Client: The target is the ATP-dependent Clp protease adaptor ClpS from Phycisphaerales: MASTKTQTNPETSTDQPVPWNVVLLDDDEHSYEYVIRMMQELFGHSIERAFQIAKTVDTEGRVICLTTHKEHAELKRDQILAYGRDPIMEESKGSMSAIIEPAEFGGEDDDTTE

The starting nanobody, numbered sequentially, is: EVQLVESGGGTVQPGGSLRLSCEVSGTGIRIIFMGWDRQAPGKQRELVATIFSGGGIIYADSVKGRFAISRDKDKNTVYLEMNNLKPEDTAVYYCDVRYSRGGSSGAIESWGQGTQVTVSS

Folding the sequences together gives this model.
């Protein structure tokens, strides 16, 4: 509790929250339609945005779905992990994979509204 | 190598109709989706409609109910029937195809050269 820790300088707080990315990971067990629907239902993305997300994960193996504060990112990741199997793909046995990771300079995509 | 041949553009009055087609040629390819984007002068390219290999279809909200996408699997040809055209539909329309070539290759997305659609009185 020394004076140097009395917060007279906000910079002493390294706890400034950095944004976190919710990252969807590609697999061969989920269709474009599944990803598009999930992005609209869980994140409220427009159809155009959801389609771009699906194309990106298909091309690059991963995509940022949302950039937000950590607790919200954890909730959204867990929602992806609980979304369920793709009913139009017989080989689908469960949800897609997702992670969170710190964003370096703020994510490109922190729009949670439609 | 994949080649895209677009046709069907032109000029119509408001309320008119046009039918676009895009034939995708090439051997050893597996089509993932086919569809159209469009770009009006001074605007960003935007989705119009896409049909996926499994038969699912998406439309941009601005064209839903007026445009209909369909495909002929035997020819790898996709069609866009555009009805009740509005001046806001004026744009260059690009055929948009994503496909893969056998095995482990990643998917490739290609666009055609574009066809002009003009809606004016």

Consultant: All structures and outcomes here come from computation, not from experiment.

Client: The first trial makes I32V/R98Y in the nanobody. What happens?

Consultant: The pair is predicted to be very harmful. Originally, I32 in CDR1 touches target Y32, while R98 in CDR3 hydrogen-bonds to target Y32, K55 and T59 and forms a salt bridge with D58. The variant has no reliable pose, so the contacts cannot explain the loss.

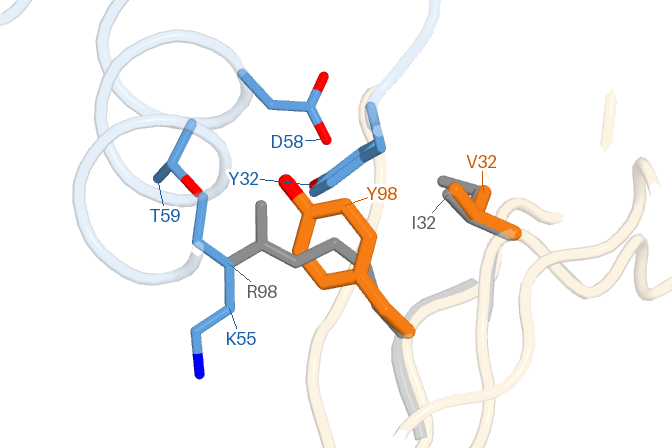
I32V/R98Y overlaid on the earlier pose near target Y32, K55, D58 and T59, with old side chains gray, new ones orange and target residues blue. Only one of the repeated predictions is pictured each time, with dashes for its possible hydrogen bonds; only those that persist from model to model count as bonds in the text.

Client: And R98M alone?

Consultant: Predicted affinity rises, making this the baseline. Methionine gives up arginine's polar bonds and rests against target K55 and T59. Binder D96 gains a salt bridge to K55 and binder A107 reaches target D58, though binder G56 loses its backbone hydrogen bond to target E33. A slim, flexible, uncharged chain may suit the spot beside that positive lysine.

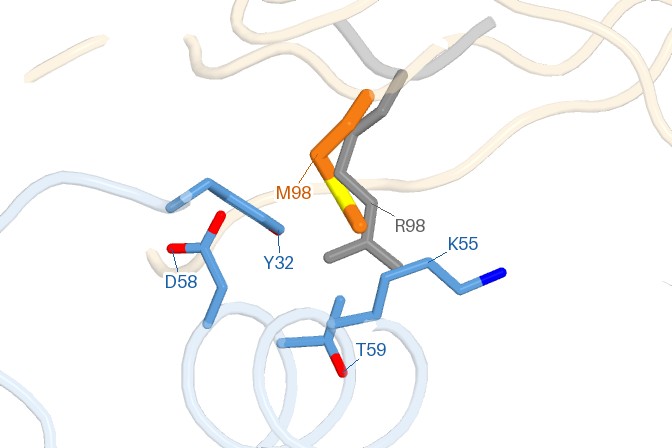
R98M beside target Y32, K55, D58 and T59.

Client: What about I32H/F52Y/A107Y?

Consultant: The modelled interface deteriorates sharply. These residues contacted target Y32, the patch around I36 and F51, and D58, respectively. No dependable pose emerges, and the blame cannot be divided.

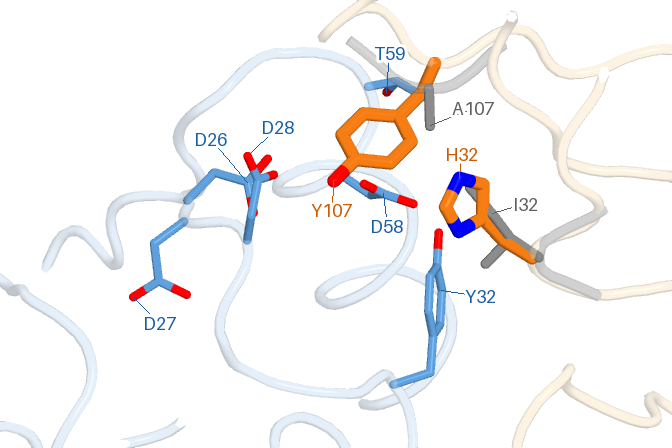
A107Y and I32H overlaid on the earlier pose near target D28, Y32, D58 and T59.

Client: How does S100R/A107H fare?

Consultant: It is predicted to be helpful and is carried forward. In CDR3, H107 keeps alanine's contact with target D58 and adds a hydrogen bond, plausibly a better match for a carboxylate. R100, like the serine before it, makes no lasting contact. Neither mutation's share is isolated.

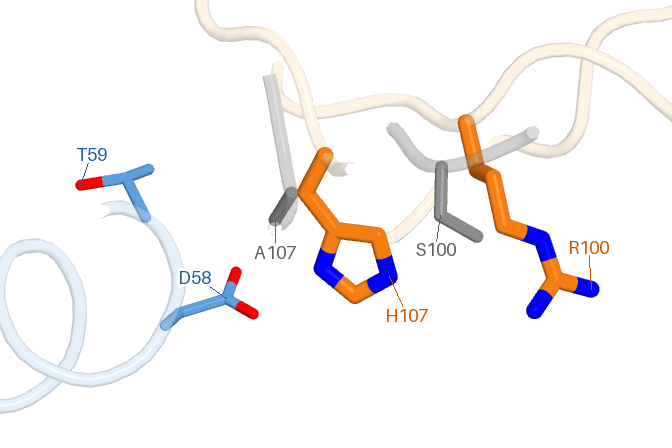
S100R/A107H near target D58 and T59.

Client: Next is G56H/E109K.

Consultant: Predicted affinity falls steeply. Binder G56 only grazed target E33, whereas binder E109 formed a salt bridge with target K55. Lysine facing lysine could repel, but without a trustworthy pose that remains a guess.

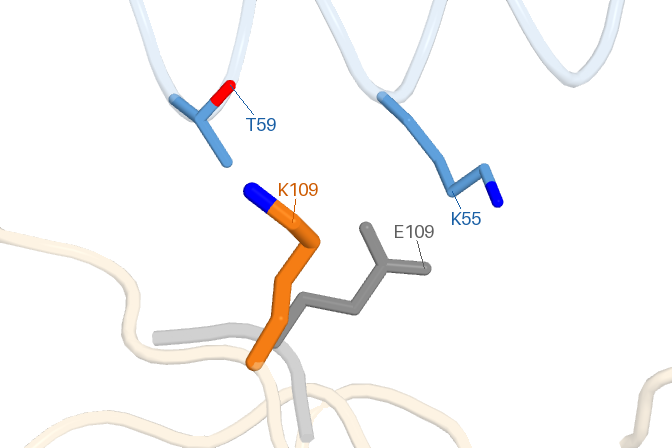
E109K overlaid on the earlier pose near target K55 and T59.

Client: What does G54S/G106E/H107S do?

Consultant: The modelled interface improves, and this becomes the baseline. S54 in CDR2 supplies a hydroxyl that hydrogen-bonds to target E33, where glycine made no steady contact. S107 preserves histidine's bond to target D58, and binder R100 now forms a salt bridge there too, perhaps because serine leaves room. Position 106 still has no stable partner. The credit belongs to the set.

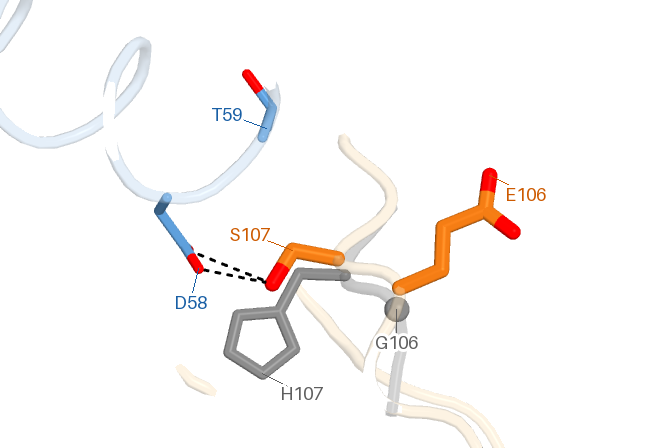
H107S and G106E near target D58 and T59.

Client: And Y59M?

Consultant: It is predicted to be harmless but no better, so the baseline stays. Either side chain at this CDR2 position merely brushes target I47. Binder L47 gains a backbone hydrogen bond to target E48, without evident benefit.

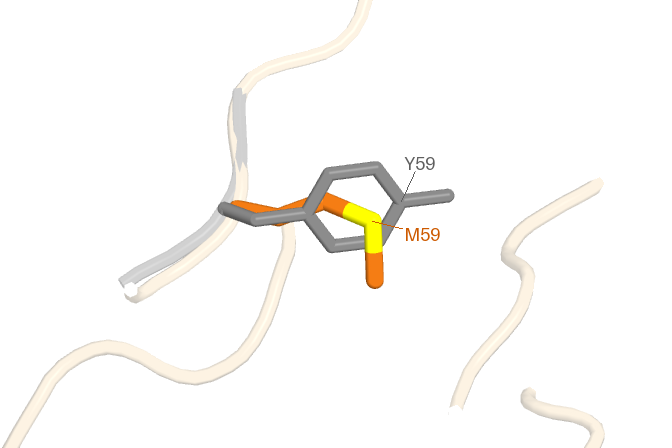
Y59M, with no target residue near enough to draw.

Client: What comes of F52Q/G56R?

Consultant: A large drop in predicted affinity. F52 in CDR2 lay against target Y32, E33, I36 and F51, and glutamine retains only Y32. Binder R56 reaches target I88 and forms a salt bridge with E33, which apparently cannot replace the lost hydrophobic contact.

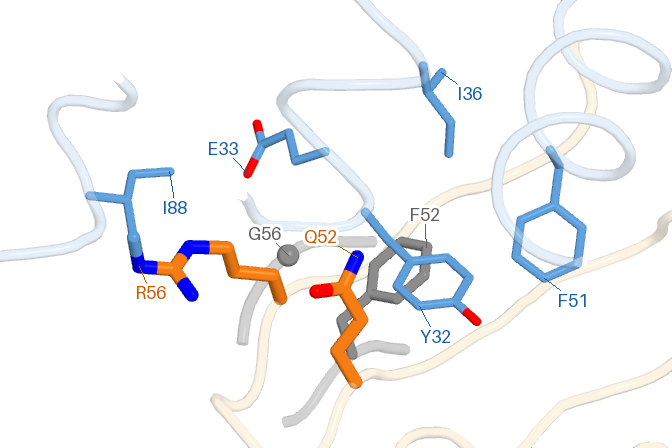
F52Q/G56R with target Y32, E33, I36, F51 and I88.

Client: How about F52Y by itself?

Consultant: Even this small change is predicted to be very harmful. Tyrosine keeps target Y32 and E33 but loses I36 and F51. Its hydroxyl probably fits poorly in this greasy patch, displacing the ring.

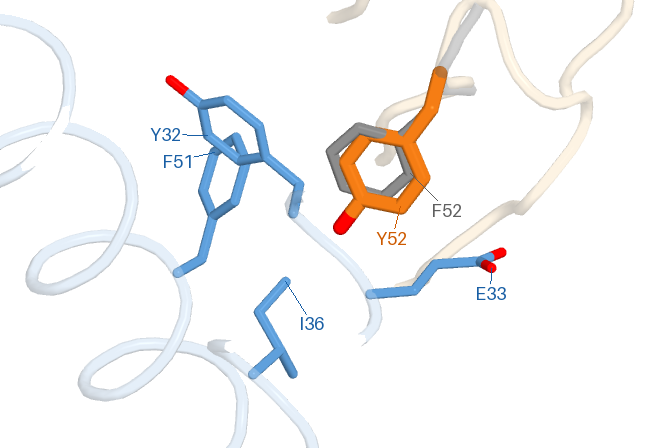
F52Y with target Y32, E33, I36 and F51.

Client: And Y59L/M98Y?

Consultant: The modelled interface deteriorates badly. Binder L59 loses a marginal touch on target I47. Y98 keeps target K55, trades T59 for Y32 and hydrogen-bonds to D58, but binder F33 and D96 both lose K55. The bulky ring may disturb that cluster, although the mutations are not separated.

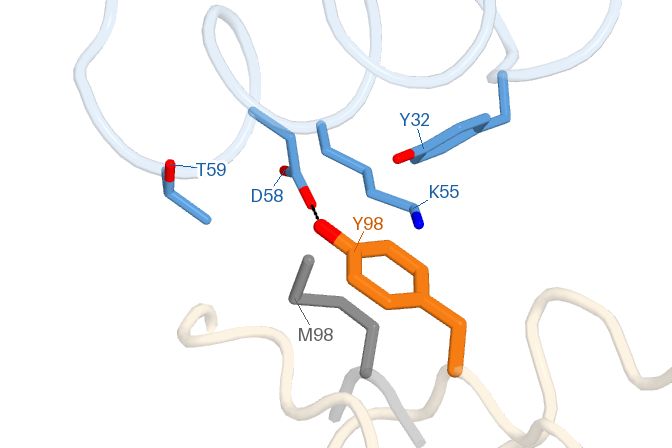
M98Y with target Y32, K55, D58 and T59.

Client: What about I58Y/S107A?

Consultant: Predicted affinity falls a long way. I58 in CDR2 nestled against target I36, I47 and F51, and binder S107 hydrogen-bonded to target D58. Tyrosine may crowd the patch and alanine has no hydroxyl, but no credible pose is available to check either idea.

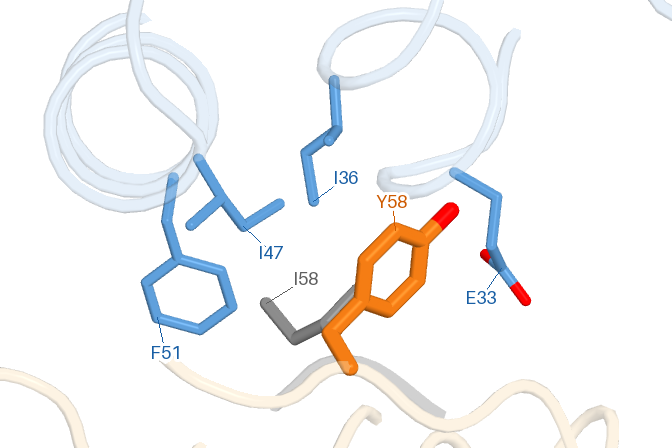
I58Y overlaid on the earlier pose near target E33, I36, I47 and F51.

Client: Next comes I58V/M98L/E109S.

Consultant: Together they are predicted to be very harmful. The shorter V58 reaches only target I47, and L98 leaves target K55 and T59 for Y32. S109 loses glutamate's salt bridge to K55, and binder F33 and D96 let go of that lysine too. Both areas suffer, so no single cause stands out.

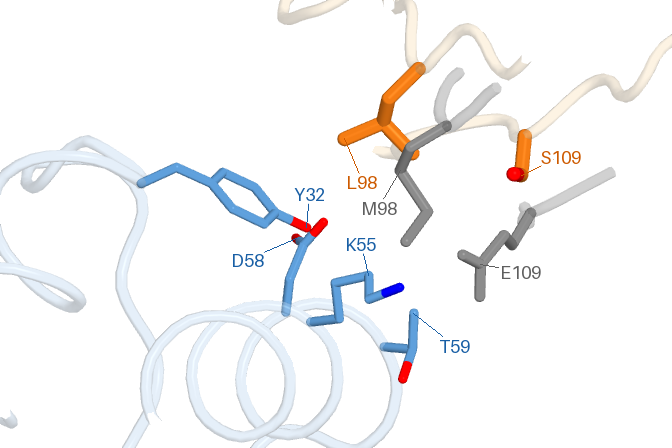
M98L and E109S with target Y32, K55, D58 and T59.

Client: Does T50S matter?

Consultant: Predicted affinity holds about level, and the baseline is kept. Serine in this CDR2 position still touches target F51, so threonine's methyl seems dispensable. The backbone bond from binder L47 to target E48 appears again.

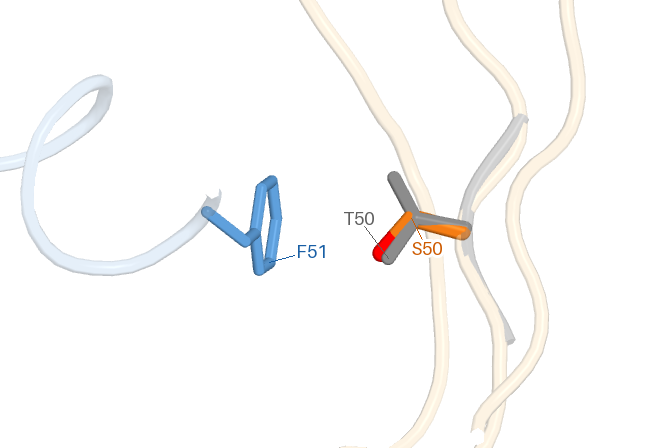
T50S beside target F51.

Client: And F33L/F52D?

Consultant: The modelled interface deteriorates greatly. L33 in CDR1 keeps target Y32 and F51 but loses K55. D52 abandons target E33, I36 and F51, lying against S31 and Y32 and bonding to the latter's backbone. Binder S54 also loses target E33, and binder I58 loses F51. A carboxylate likely suits neither the hydrophobic patch nor its acidic neighbor.

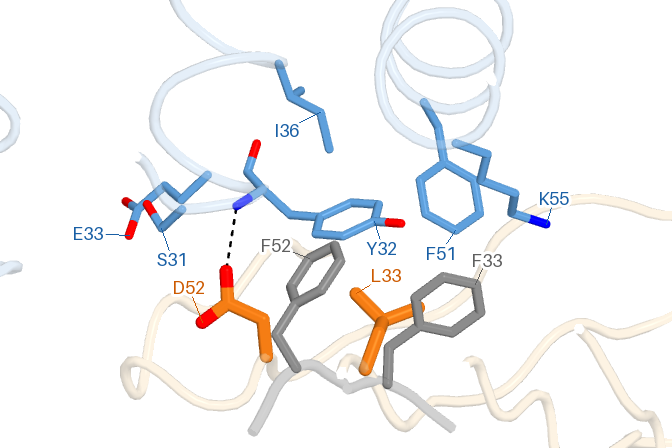
F33L/F52D with target S31, Y32, E33, I36, F51 and K55.

Client: How does I58V/S107K do?

Consultant: It is predicted to be harmful. Valine again loses target I36 and F51. K107 replaces serine's hydrogen bond to target D58 with a salt bridge, but binder R100 loses its own bridge there, so the charge pair may simply be exchanged.

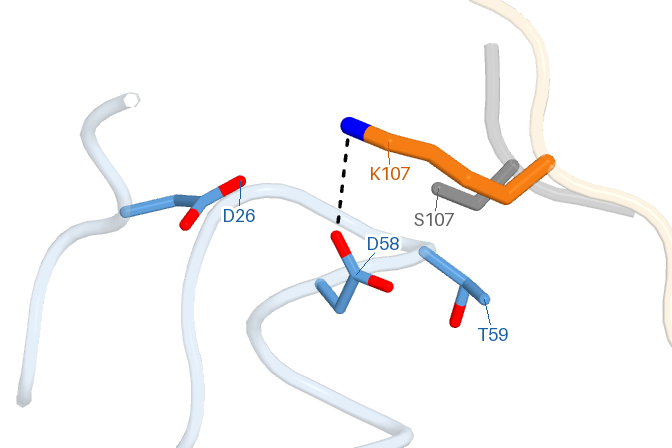
S107K near target D26, D58 and T59.

Client: And F52Y/R100V/E109D?

Consultant: Predicted affinity falls heavily, and no convincing pose remains. Valine cannot keep binder R100's salt bridges to target D28 and D58, and aspartate shortens the reach toward target K55. Since F52Y was very damaging alone, the other mutations cannot be judged.

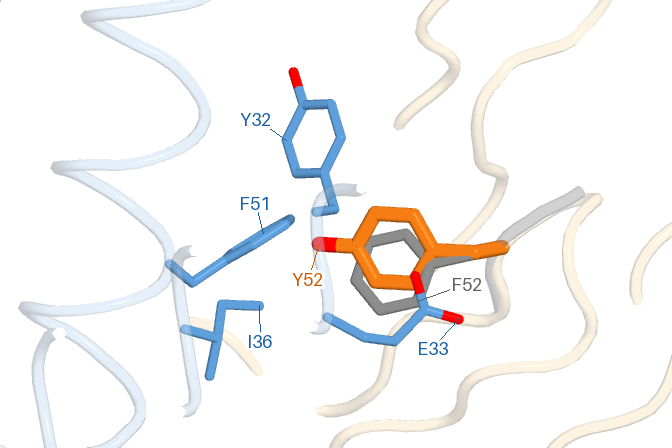
F52Y overlaid on the earlier pose near target Y32, E33, I36 and F51.

Client: Which design is best overall?

Consultant: The one from the sixth trial, carrying G54S/R98M/S100R/G106E/A107S relative to the start. Its modelled interface is confident and far better than the original. Its sequence is: EVQLVESGGGTVQPGGSLRLSCEVSGTGIRIIFMGWDRQAPGKQRELVATIFSSGGIIYADSVKGRFAISRDKDKNTVYLEMNNLKPEDTAVYYCDVMYRRGGSSESIESWGQGTQVTVSS

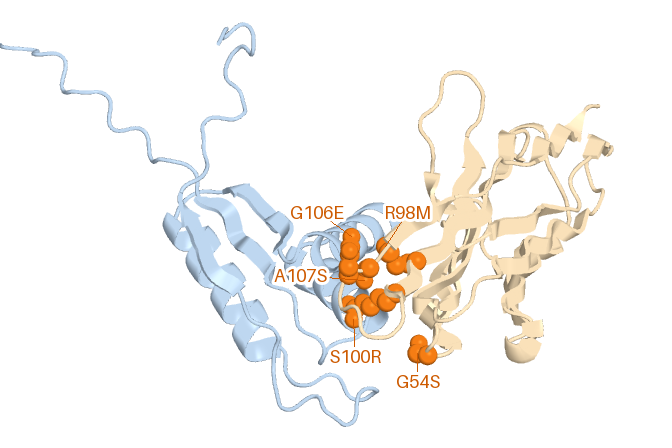
The whole final complex, with the target pale blue, the binder pale orange and side chains that differ from the start as orange spheres.

Client: So what does this target want from a binder?

Consultant: The predictions favor hydrophobic cover for the helical patch of target Y32, I36, I47 and F51, supplied by binder F33, F52 and I58, with I32 and L47 alongside. Phenylalanine at 52 has the clearest support. Around target K55, they favor flexible, uncharged M98 with acidic D96 and E109. The target's acidic residues are met by small hydroxyls, binder S54 for E33 and S107 for D58, and by binder R100 bridging D28 and D58. Binder positions 50 and 59 tolerate serine and methionine, respectively.

They disfavor polar groups at binder position 52, even tyrosine's hydroxyl. With less certainty, because these mutations came in combinations, they also argue against resizing I58, putting a ring or branched chain at 98, or giving up E109. A new salt bridge is not expected to rescue a design that loses its hold on the hydrophobic patch.